The target is a DUF4258 domain-containing protein from Pseudomonadota.

Target sequence: MNDANMQRIIRELAQKSENVFFEPHAKKRMRQRNITPTQVYACLRKGVIDEPAHENIRGNWKCTLRHQHAGDLVRLTAVIEKDENGDWIAVVTVF

Starting antibody Fv, numbered sequentially along each chain: VH: EVQLVESGGGLVQPGGSLRLSCAASGFDTETSYVHWVRQAPGKGLEWVAEFSVSRGISYYADSVKGRFTISADTSKNTAYLQMNSLRAEDTAVYYCARLVPDFSNPYTVTEKLYWGQGTLVTVSS VL: DIQMTQSPSSLSASVGDRVTITCRASQSNVGSVAWYQQKPGKAPKLLIYSDSRLASGVPSRFSGSRSGTDFTLTISSLQPEDFATYYCQQLGSTTHTFGQGTKVEIK

The two are predicted to dock like this:
Amino acid sequence: MNDANMQRIIRELAQKSENVFFEPHAKKRMRQRNITPTQVYACLRKGVIDEPAHENIRGNWKCTLRHQHAGDLVRLTAVIEKDENGDWIAVVTVF
Amino acid sequence: EVQLVESGGGLVQPGGSLRLSCAASGFDTETSYVHWVRQAPGKGLEWVAEFSVSRGISYYADSVKGRFTISADTSKNTAYLQMNSLRAEDTAVYYCARLVPDFSNPYTVTEKLYWGQGTLVTVSS
Amino acid sequence: DIQMTQSPSSLSASVGDRVTITCRASQSNVGSVAWYQQKPGKAPKLLIYSDSRLASGVPSRFSGSRSGTDFTLTISSLQPEDFATYYCQQLGSTTHTFGQGTKVEIK
Repeated sequence: MNDANMQRIIRELAQKSENVFFEPHAKKRMRQRNITPTQVYACLRKGVIDEPAHENIRGNWKCTLRHQHAGDLVRLTAVIEKDENGDWIAVVTVF
Repeated sequence: EVQLVESGGGLVQPGGSLRLSCAASGFDTETSYVHWVRQAPGKGLEWVAEFSVSRGISYYADSVKGRFTISADTSKNTAYLQMNSLRAEDTAVYYCARLVPDFSNPYTVTEKLYWGQGTLVTVSS
Repeated sequence: DIQMTQSPSSLSASVGDRVTITCRASQSNVGSVAWYQQKPGKAPKLLIYSDSRLASGVPSRFSGSRSGTDFTLTISSLQPEDFATYYCQQLGSTTHTFGQGTKVEIK
């Protein structure tokens, strides 16, 4: 998988909120940084890869995305998870 | 410091049950993955099960599917492997392994894999 | 479940030798591969993941590669602490099968 393909897949999945799961640490960081779910979805849908995509230790594709809107910079780590029912996005953290 | 300690192993007759525990400390257990890996005496490693604590999703090897159940109790920082309908071929040292995200880097997330010491399960008449 | 066939099952080598261990997947749709080191009486230690990525704290003499369904672990210059058993593990979406292991012994 390359960055362009990963970015496209993330954007497609993020069109539906049921395809996005916020990990507990990401929720904690969002509260600490006052980042809203709307801003996270904007980063998933419109953001650019800030680090090259690569597989994590579990063999799932991971990247860091960034998006700047109205002076707010959102950087997050997303992992594409797979199971028998299809793919979804895990938002692991917000920086 | 991260620590994982397995317990609950022992001698059991075929058809019996055991529950293994994997007590964890030194990290946020709600964001980790739990793996059980076993090793029969003198043999190689065999993957048994994986559990996502945050999602509650589990996967099992075909050899144990329907007989083993993995779970976790985050309030006790402990994961479990419930083993039912035990067979002689389930005799092994059972390792708990946990994949833990490392959030200390402000630019990226990395992961570390931690292992317990193993606990011996013997299934014999 | 995908089967991973390791070769050789054992080998003898001297300190300083280049050692190569191979895993072959039974299917072409295998995910990435991880490599582990295990010493007697100890839990496994992760060396390589994602076919070629070095795990934290692992010496650079370890490397991994992939060609189709063939995966290779290489130790460029064997050290005394590298005598151990090595395992590959495929990382599919729902299963994570190990190879049967390769024991590296002192010559």

All structures and binding changes here are computed predictions, and none has been measured.

What does heavy S52R/F103Y do to the starting design? It brings a predicted gain, so this variant becomes the parent, the design on which further swaps are made. In CDR-H2, heavy Ser52 has no steady partner, whereas the longer Arg52 hydrogen-bonds to the backbone of target Lys82. In CDR-H3, heavy Tyr103 keeps the phenylalanine's packing against target His25 and Val92 but loses Thr93. The arginine's reach may help, though neither swap is tested alone.

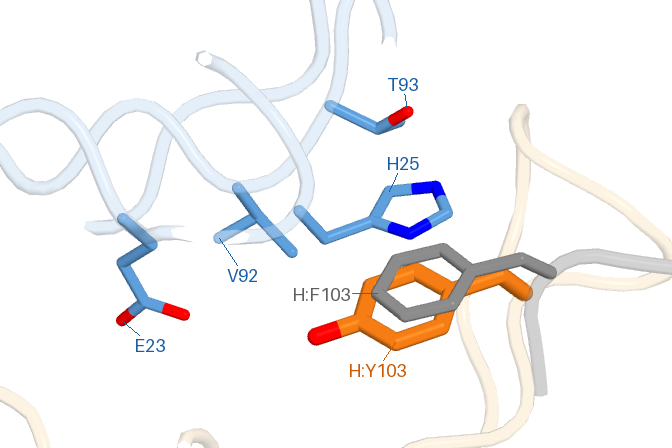
Heavy F103Y beside target Glu23, His25, Val92 and Thr93, with the old side chain gray, the new one orange and the target's residues blue. Dashes in these pictures mark polar contacts in a single prediction; the description keeps to bonds found in a majority of the models.

How does heavy T31H/L99R/V109W compare with this parent? The modelled interface deteriorates sharply, and the variant cannot be placed reliably. In the parent, heavy Thr31 rests on target Pro24, heavy Leu99 on target Ile57 and Arg58, and heavy Val109 on target Thr77 and Val92. An arginine beside Arg58 could be repelled, and tryptophan may be too bulky for the valine's space, but the cause is uncertain.

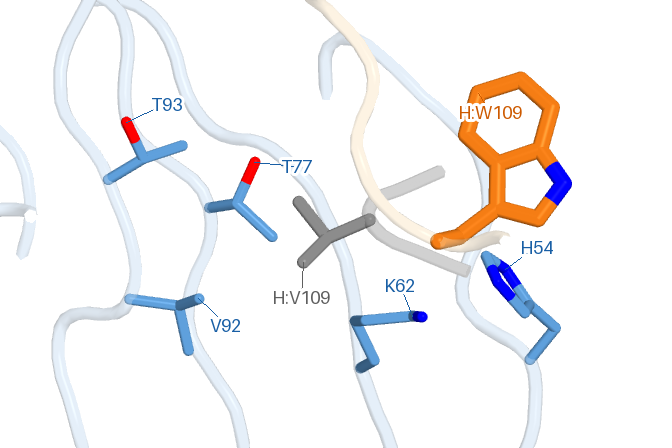
Heavy V109W, laid onto the parent's pose, near target Lys62, Thr77 and Val92.

What follows from heavy P106N/Y107Q in CDR-H3? Predicted binding is essentially unchanged, and the parent stays. Heavy Pro106 gives up packing on target Phe95 and a backbone hydrogen bond to Thr77, while heavy Tyr107 gives up packing on target Glu51, Thr64 and Phe95. Both replacements bond to target Arg75 through their backbones, suggesting that this stretch can do without the rings.

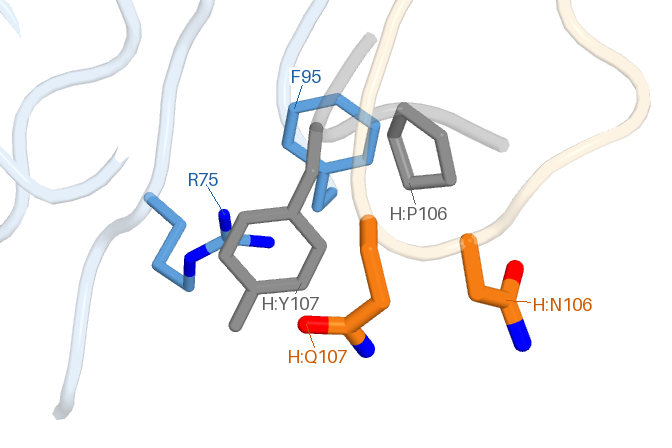
Heavy P106N/Y107Q near target Arg75 and Phe95, with the parent laid onto the new pose.

Where does heavy R55I/P106I with light S50H lead? To a large predicted loss, with no trustworthy binding arrangement. In the parent, heavy Arg55 lies against target Phe21 and Trp88, heavy Pro106 against target Phe95, and light Ser50 hydrogen-bonds to target Glu55. Isoleucine may be a poor substitute for arginine's long, flat surface against aromatic rings, and histidine may crowd the serine's site.

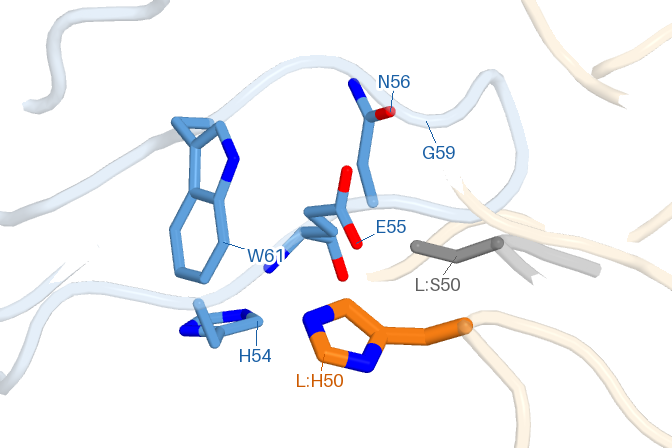
Light S50H near target His54, Glu55 and Asn56.

And heavy S54V/Y103N with light L91D? This variant is predicted to diminish binding greatly, and its position on the target is unresolved. The parent sets heavy Ser54 against target Phe21 and Pro24, heavy Tyr103 against target His25 and Val92, and light Leu91 against target Arg58. Losing the aromatic ring is one plausible cost, and aspartate may not replace leucine's packing despite its complementary charge.

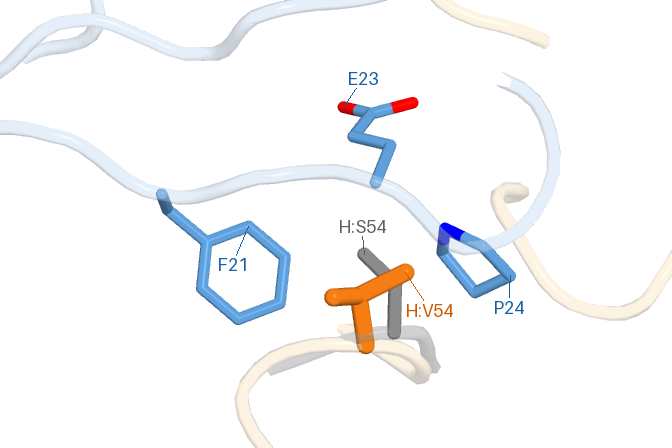
Heavy S54V, laid onto the parent's pose, near target Phe21, Glu23 and Pro24.

What happens with heavy S54N/Y103W/Y107F? The modelled interface deteriorates. Heavy Asn54 trades the serine's contact with target Pro24 for a hydrogen bond to Glu23, and heavy Trp103 adds packing on target Thr93. Heavy Phe107 holds target Arg75 through its backbone but loses the tyrosine's packing, and neighbouring Pro106 lets go of target Thr77 and Phe95. These mixed changes do not single out a cause.

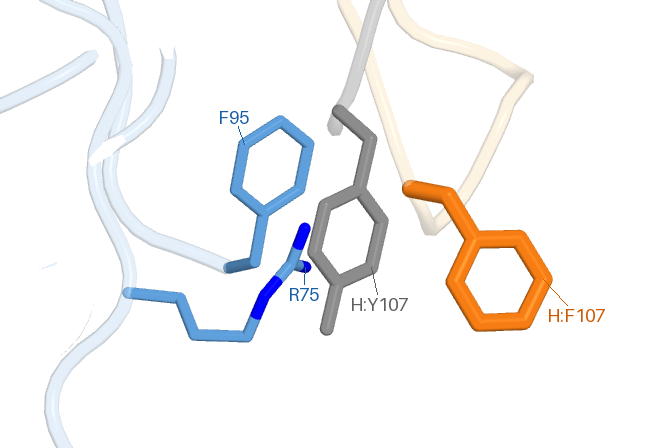
Heavy Y107F near target Arg75 and Phe95, with the parent laid onto the new pose.

What is the effect of heavy Y33L/Y107V? Predicted binding holds level, so neither swap is kept. In CDR-H1, heavy Leu33 still packs on target Arg58 but cannot make the tyrosine's hydrogen bond to Glu81. Heavy Arg52 now forms a salt bridge with that glutamate, perhaps compensating. Heavy Val107 retains packing on target Glu51 and bonds through its backbone to Thr64 and Arg75.

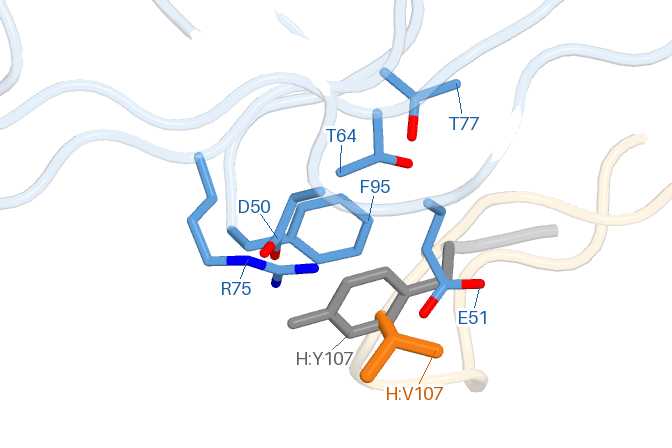
Heavy Y107V near target Glu51, Thr64, Arg75 and Phe95.

How does heavy Y103F/Y107G/V109N fare? The result is a predicted loss. Heavy Phe103 regains target Thr93, but heavy Gly107 only grazes target Glu51 and Phe95 and has no bond to Arg75. Heavy Asn109 keeps the backbone bond to target Lys62 and the packing on Thr77, while losing Val92. Glycine's flexibility may loosen the loop, and asparagine may suit this partly nonpolar patch less well than valine.

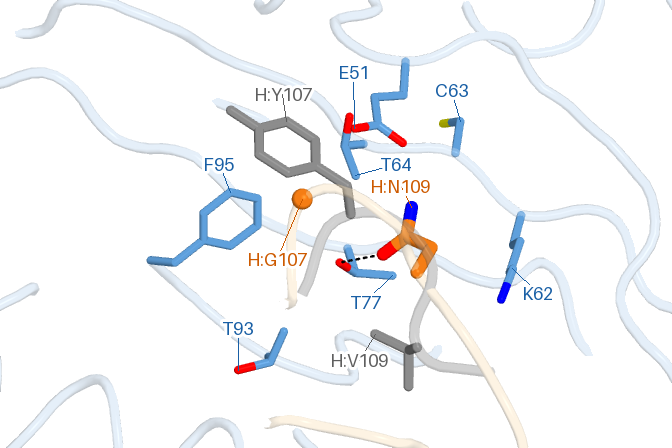
Heavy V109N/Y107G near target Glu51, Lys62, Thr77 and Phe95.

What comes of pairing heavy R52D with light Y49H? The pair is predicted to diminish binding. Heavy Asp52 loses the arginine's bond to target Lys82 and finds no lasting partner. Light His49, in the framework, preserves the tyrosine's packing on target Asn56 and Ile57 and adds a bond to the Asn56 backbone. The aspartate is therefore the likelier cause, being short and negative near target Glu81.

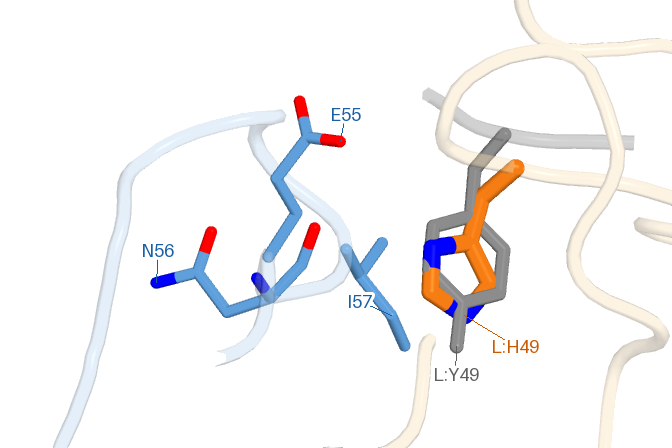
Light Y49H near target Glu55, Asn56 and Ile57.

What does heavy R52K/S54G/T110V change? It gives a predicted loss. Heavy Lys52 keeps the bond to the target's Lys82 backbone and adds a salt bridge to Glu81 and packing on Trp88. Heavy Gly54, however, loses the serine's packing on target Phe21 and Pro24, while heavy position 110 merely brushes target Lys62 either way. Losing the serine may outweigh the lysine's new contacts.

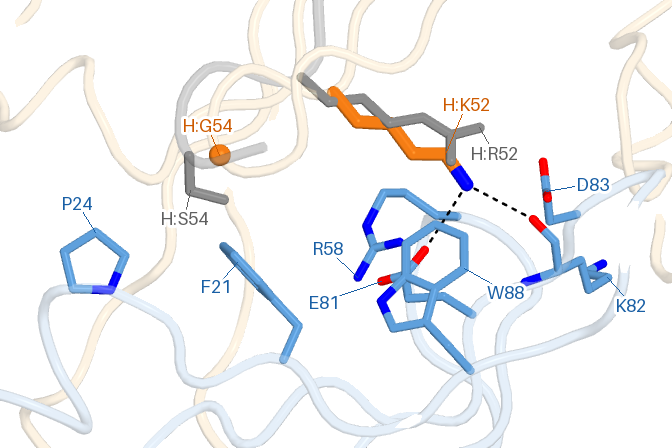
Heavy R52K/S54G near target Phe21, Pro24, Glu81, Lys82 and Trp88.

How about heavy Y107D with light L91Q? The modelled interface is about as good as before, and the parent is retained. Heavy Asp107 sheds the tyrosine's packing but holds target Arg75 through its backbone. In CDR-L3, light Gln91 lies against target Arg58 as leucine does, so that contact apparently accepts a neutral polar side chain.

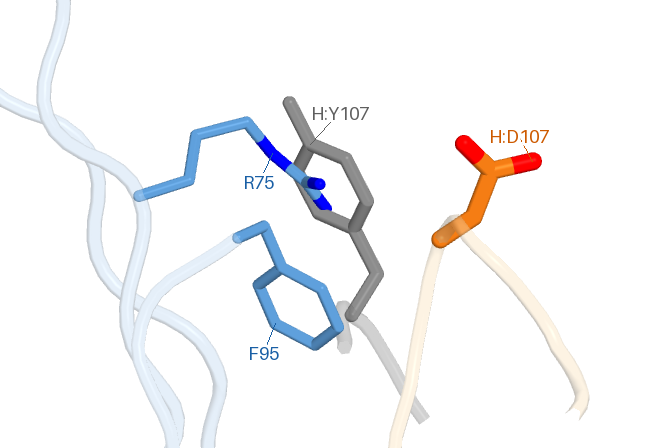
Heavy Y107D near target Arg75 and Phe95, with the parent laid onto the new pose.

What results from heavy E30D/T31Y/Y107N? The modelled interface improves, and this variant becomes the parent. Heavy Asp30 packs on target Pro24, which the glutamate hardly reaches. Heavy Tyr31 leaves the threonine's place on Pro24 to pack on target Glu23 and Val92 and hydrogen-bond to Glu81. Heavy Asn107 trades the tyrosine's contacts for the familiar backbone bond to target Arg75. Since similar exchanges at 107 appear in neutral variants, the CDR-H1 swaps may contribute more.

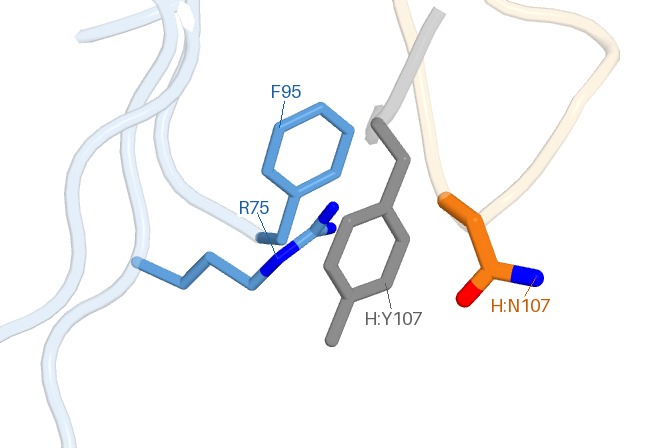
Heavy Y107N near target Arg75 and Phe95, with the previous parent laid onto the new pose.

How does this parent respond to heavy S54K/N107G? A large loss is predicted. Heavy Lys54 turns the serine's hydrogen bond with target Glu23 into a salt bridge, yet heavy Tyr31 loses target Glu81 and Val92. Heavy Gly107 bonds through its backbone to target Thr64 instead of Arg75. The long lysine may displace its neighbours, and glycine may again loosen CDR-H3.

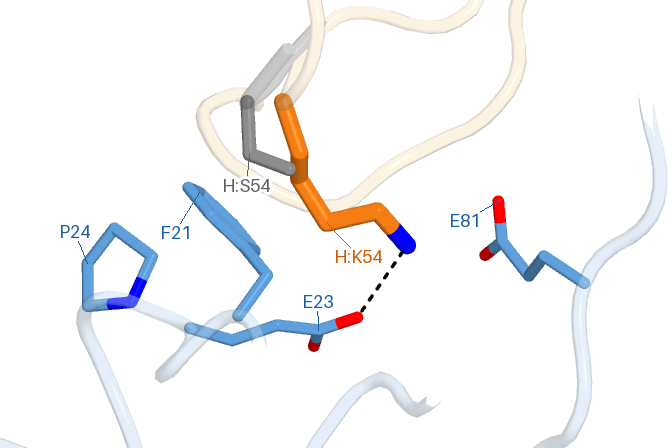
Heavy S54K near target Phe21, Glu23, Pro24 and Glu81.

What about heavy Y31R/Y33H/R52D? Predicted binding falls steeply. Heavy Arg31 shifts to target Pro24 and His25, while heavy His33 stays on target Arg58 but loses the tyrosine's bonds to Asn60 and Glu81. Heavy Asp52 removes a positive charge near target Arg58 but forfeits the links to Glu81 and Lys82. All three original side chains engage target Glu81 and none of the replacements does, which plausibly explains the drop.

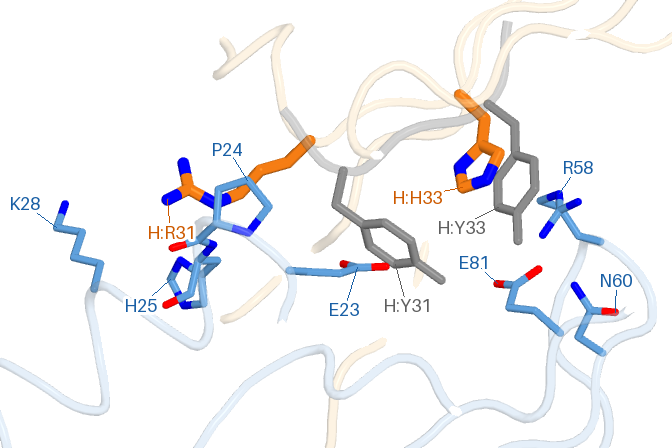
Heavy Y31R/Y33H near target Pro24, His25, Arg58, Asn60 and Glu81.

What does heavy V34A/L113D bring? It is predicted to boost binding, and both swaps are kept. Heavy position 34 has no steady target contact as valine or alanine, while heavy Asp113 in CDR-H3 packs on target Ile57, which leucine does not. Elsewhere, heavy Ser32 gains a bond to target Glu23 and heavy Val53 packs on Pro24, as heavy Asp30 loses Pro24 and Tyr31 loses Glu23 and Glu81. The benefit may come indirectly, through loop reshaping.

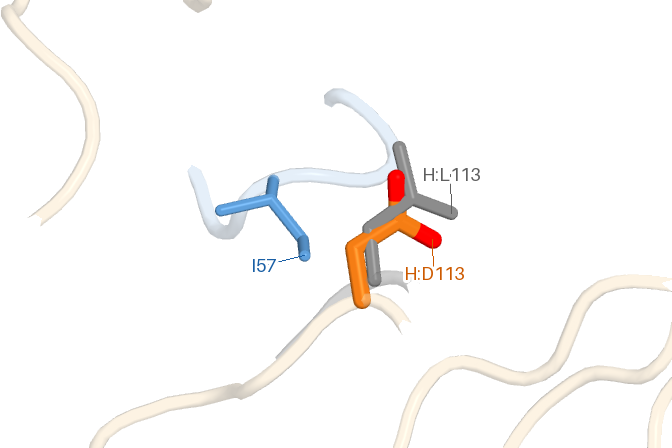
Heavy L113D beside target Ile57.

This last variant is the best overall, with a confidently modelled interface and a large predicted gain over the start. It carries heavy E30D/T31Y/V34A/S52R/F103Y/Y107N/L113D and an unchanged light chain.

Final sequence: VH: EVQLVESGGGLVQPGGSLRLSCAASGFDTDYSYAHWVRQAPGKGLEWVAEFRVSRGISYYADSVKGRFTISADTSKNTAYLQMNSLRAEDTAVYYCARLVPDYSNPNTVTEKDYWGQGTLVTVSS VL: DIQMTQSPSSLSASVGDRVTITCRASQSNVGSVAWYQQKPGKAPKLLIYSDSRLASGVPSRFSGSRSGTDFTLTISSLQPEDFATYYCQQLGSTTHTFGQGTKVEIK

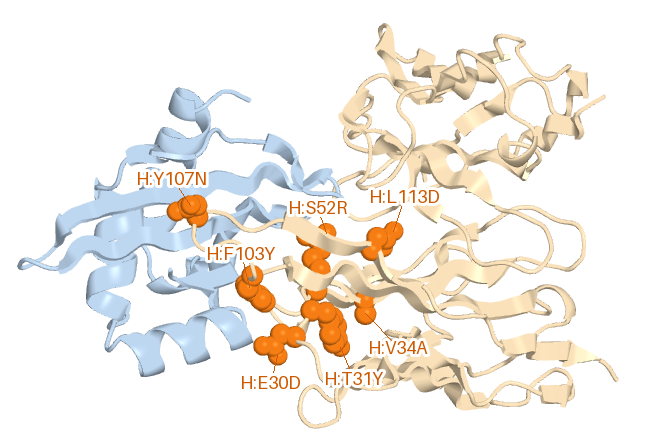
The final complex, with the target pale blue, the binder pale orange and side chains that differ from the start as orange spheres.

The predictions favor a binder that surrounds target Ile57 and Arg58, using packing from heavy Leu99 and light Leu46, Tyr49 and Leu91, plus a salt bridge from heavy Glu50. Target Glu81 and Lys82 suit a long, positive side chain at heavy 52, with heavy Tyr33 supplying another hydrogen bond to Glu81. Heavy Arg55 covers target Phe21 and Trp88, and small, polar light Ser50 meets target Glu55.

In CDR-H3, the favored pattern is an aromatic ring at heavy 103 against target His25 and a compact nonpolar residue at heavy 109 against target Thr77 and Phe95. Heavy 107 accepts varied side chains, apparently because its backbone can hold target Arg75.

The predictions argue against aspartate at heavy 52, glycine at heavy 107, and replacing heavy Ser54 or Val109, although each of these was tried only alongside other swaps. A new salt bridge or hydrogen bond offers no assurance of a predicted gain when neighbouring contacts are lost.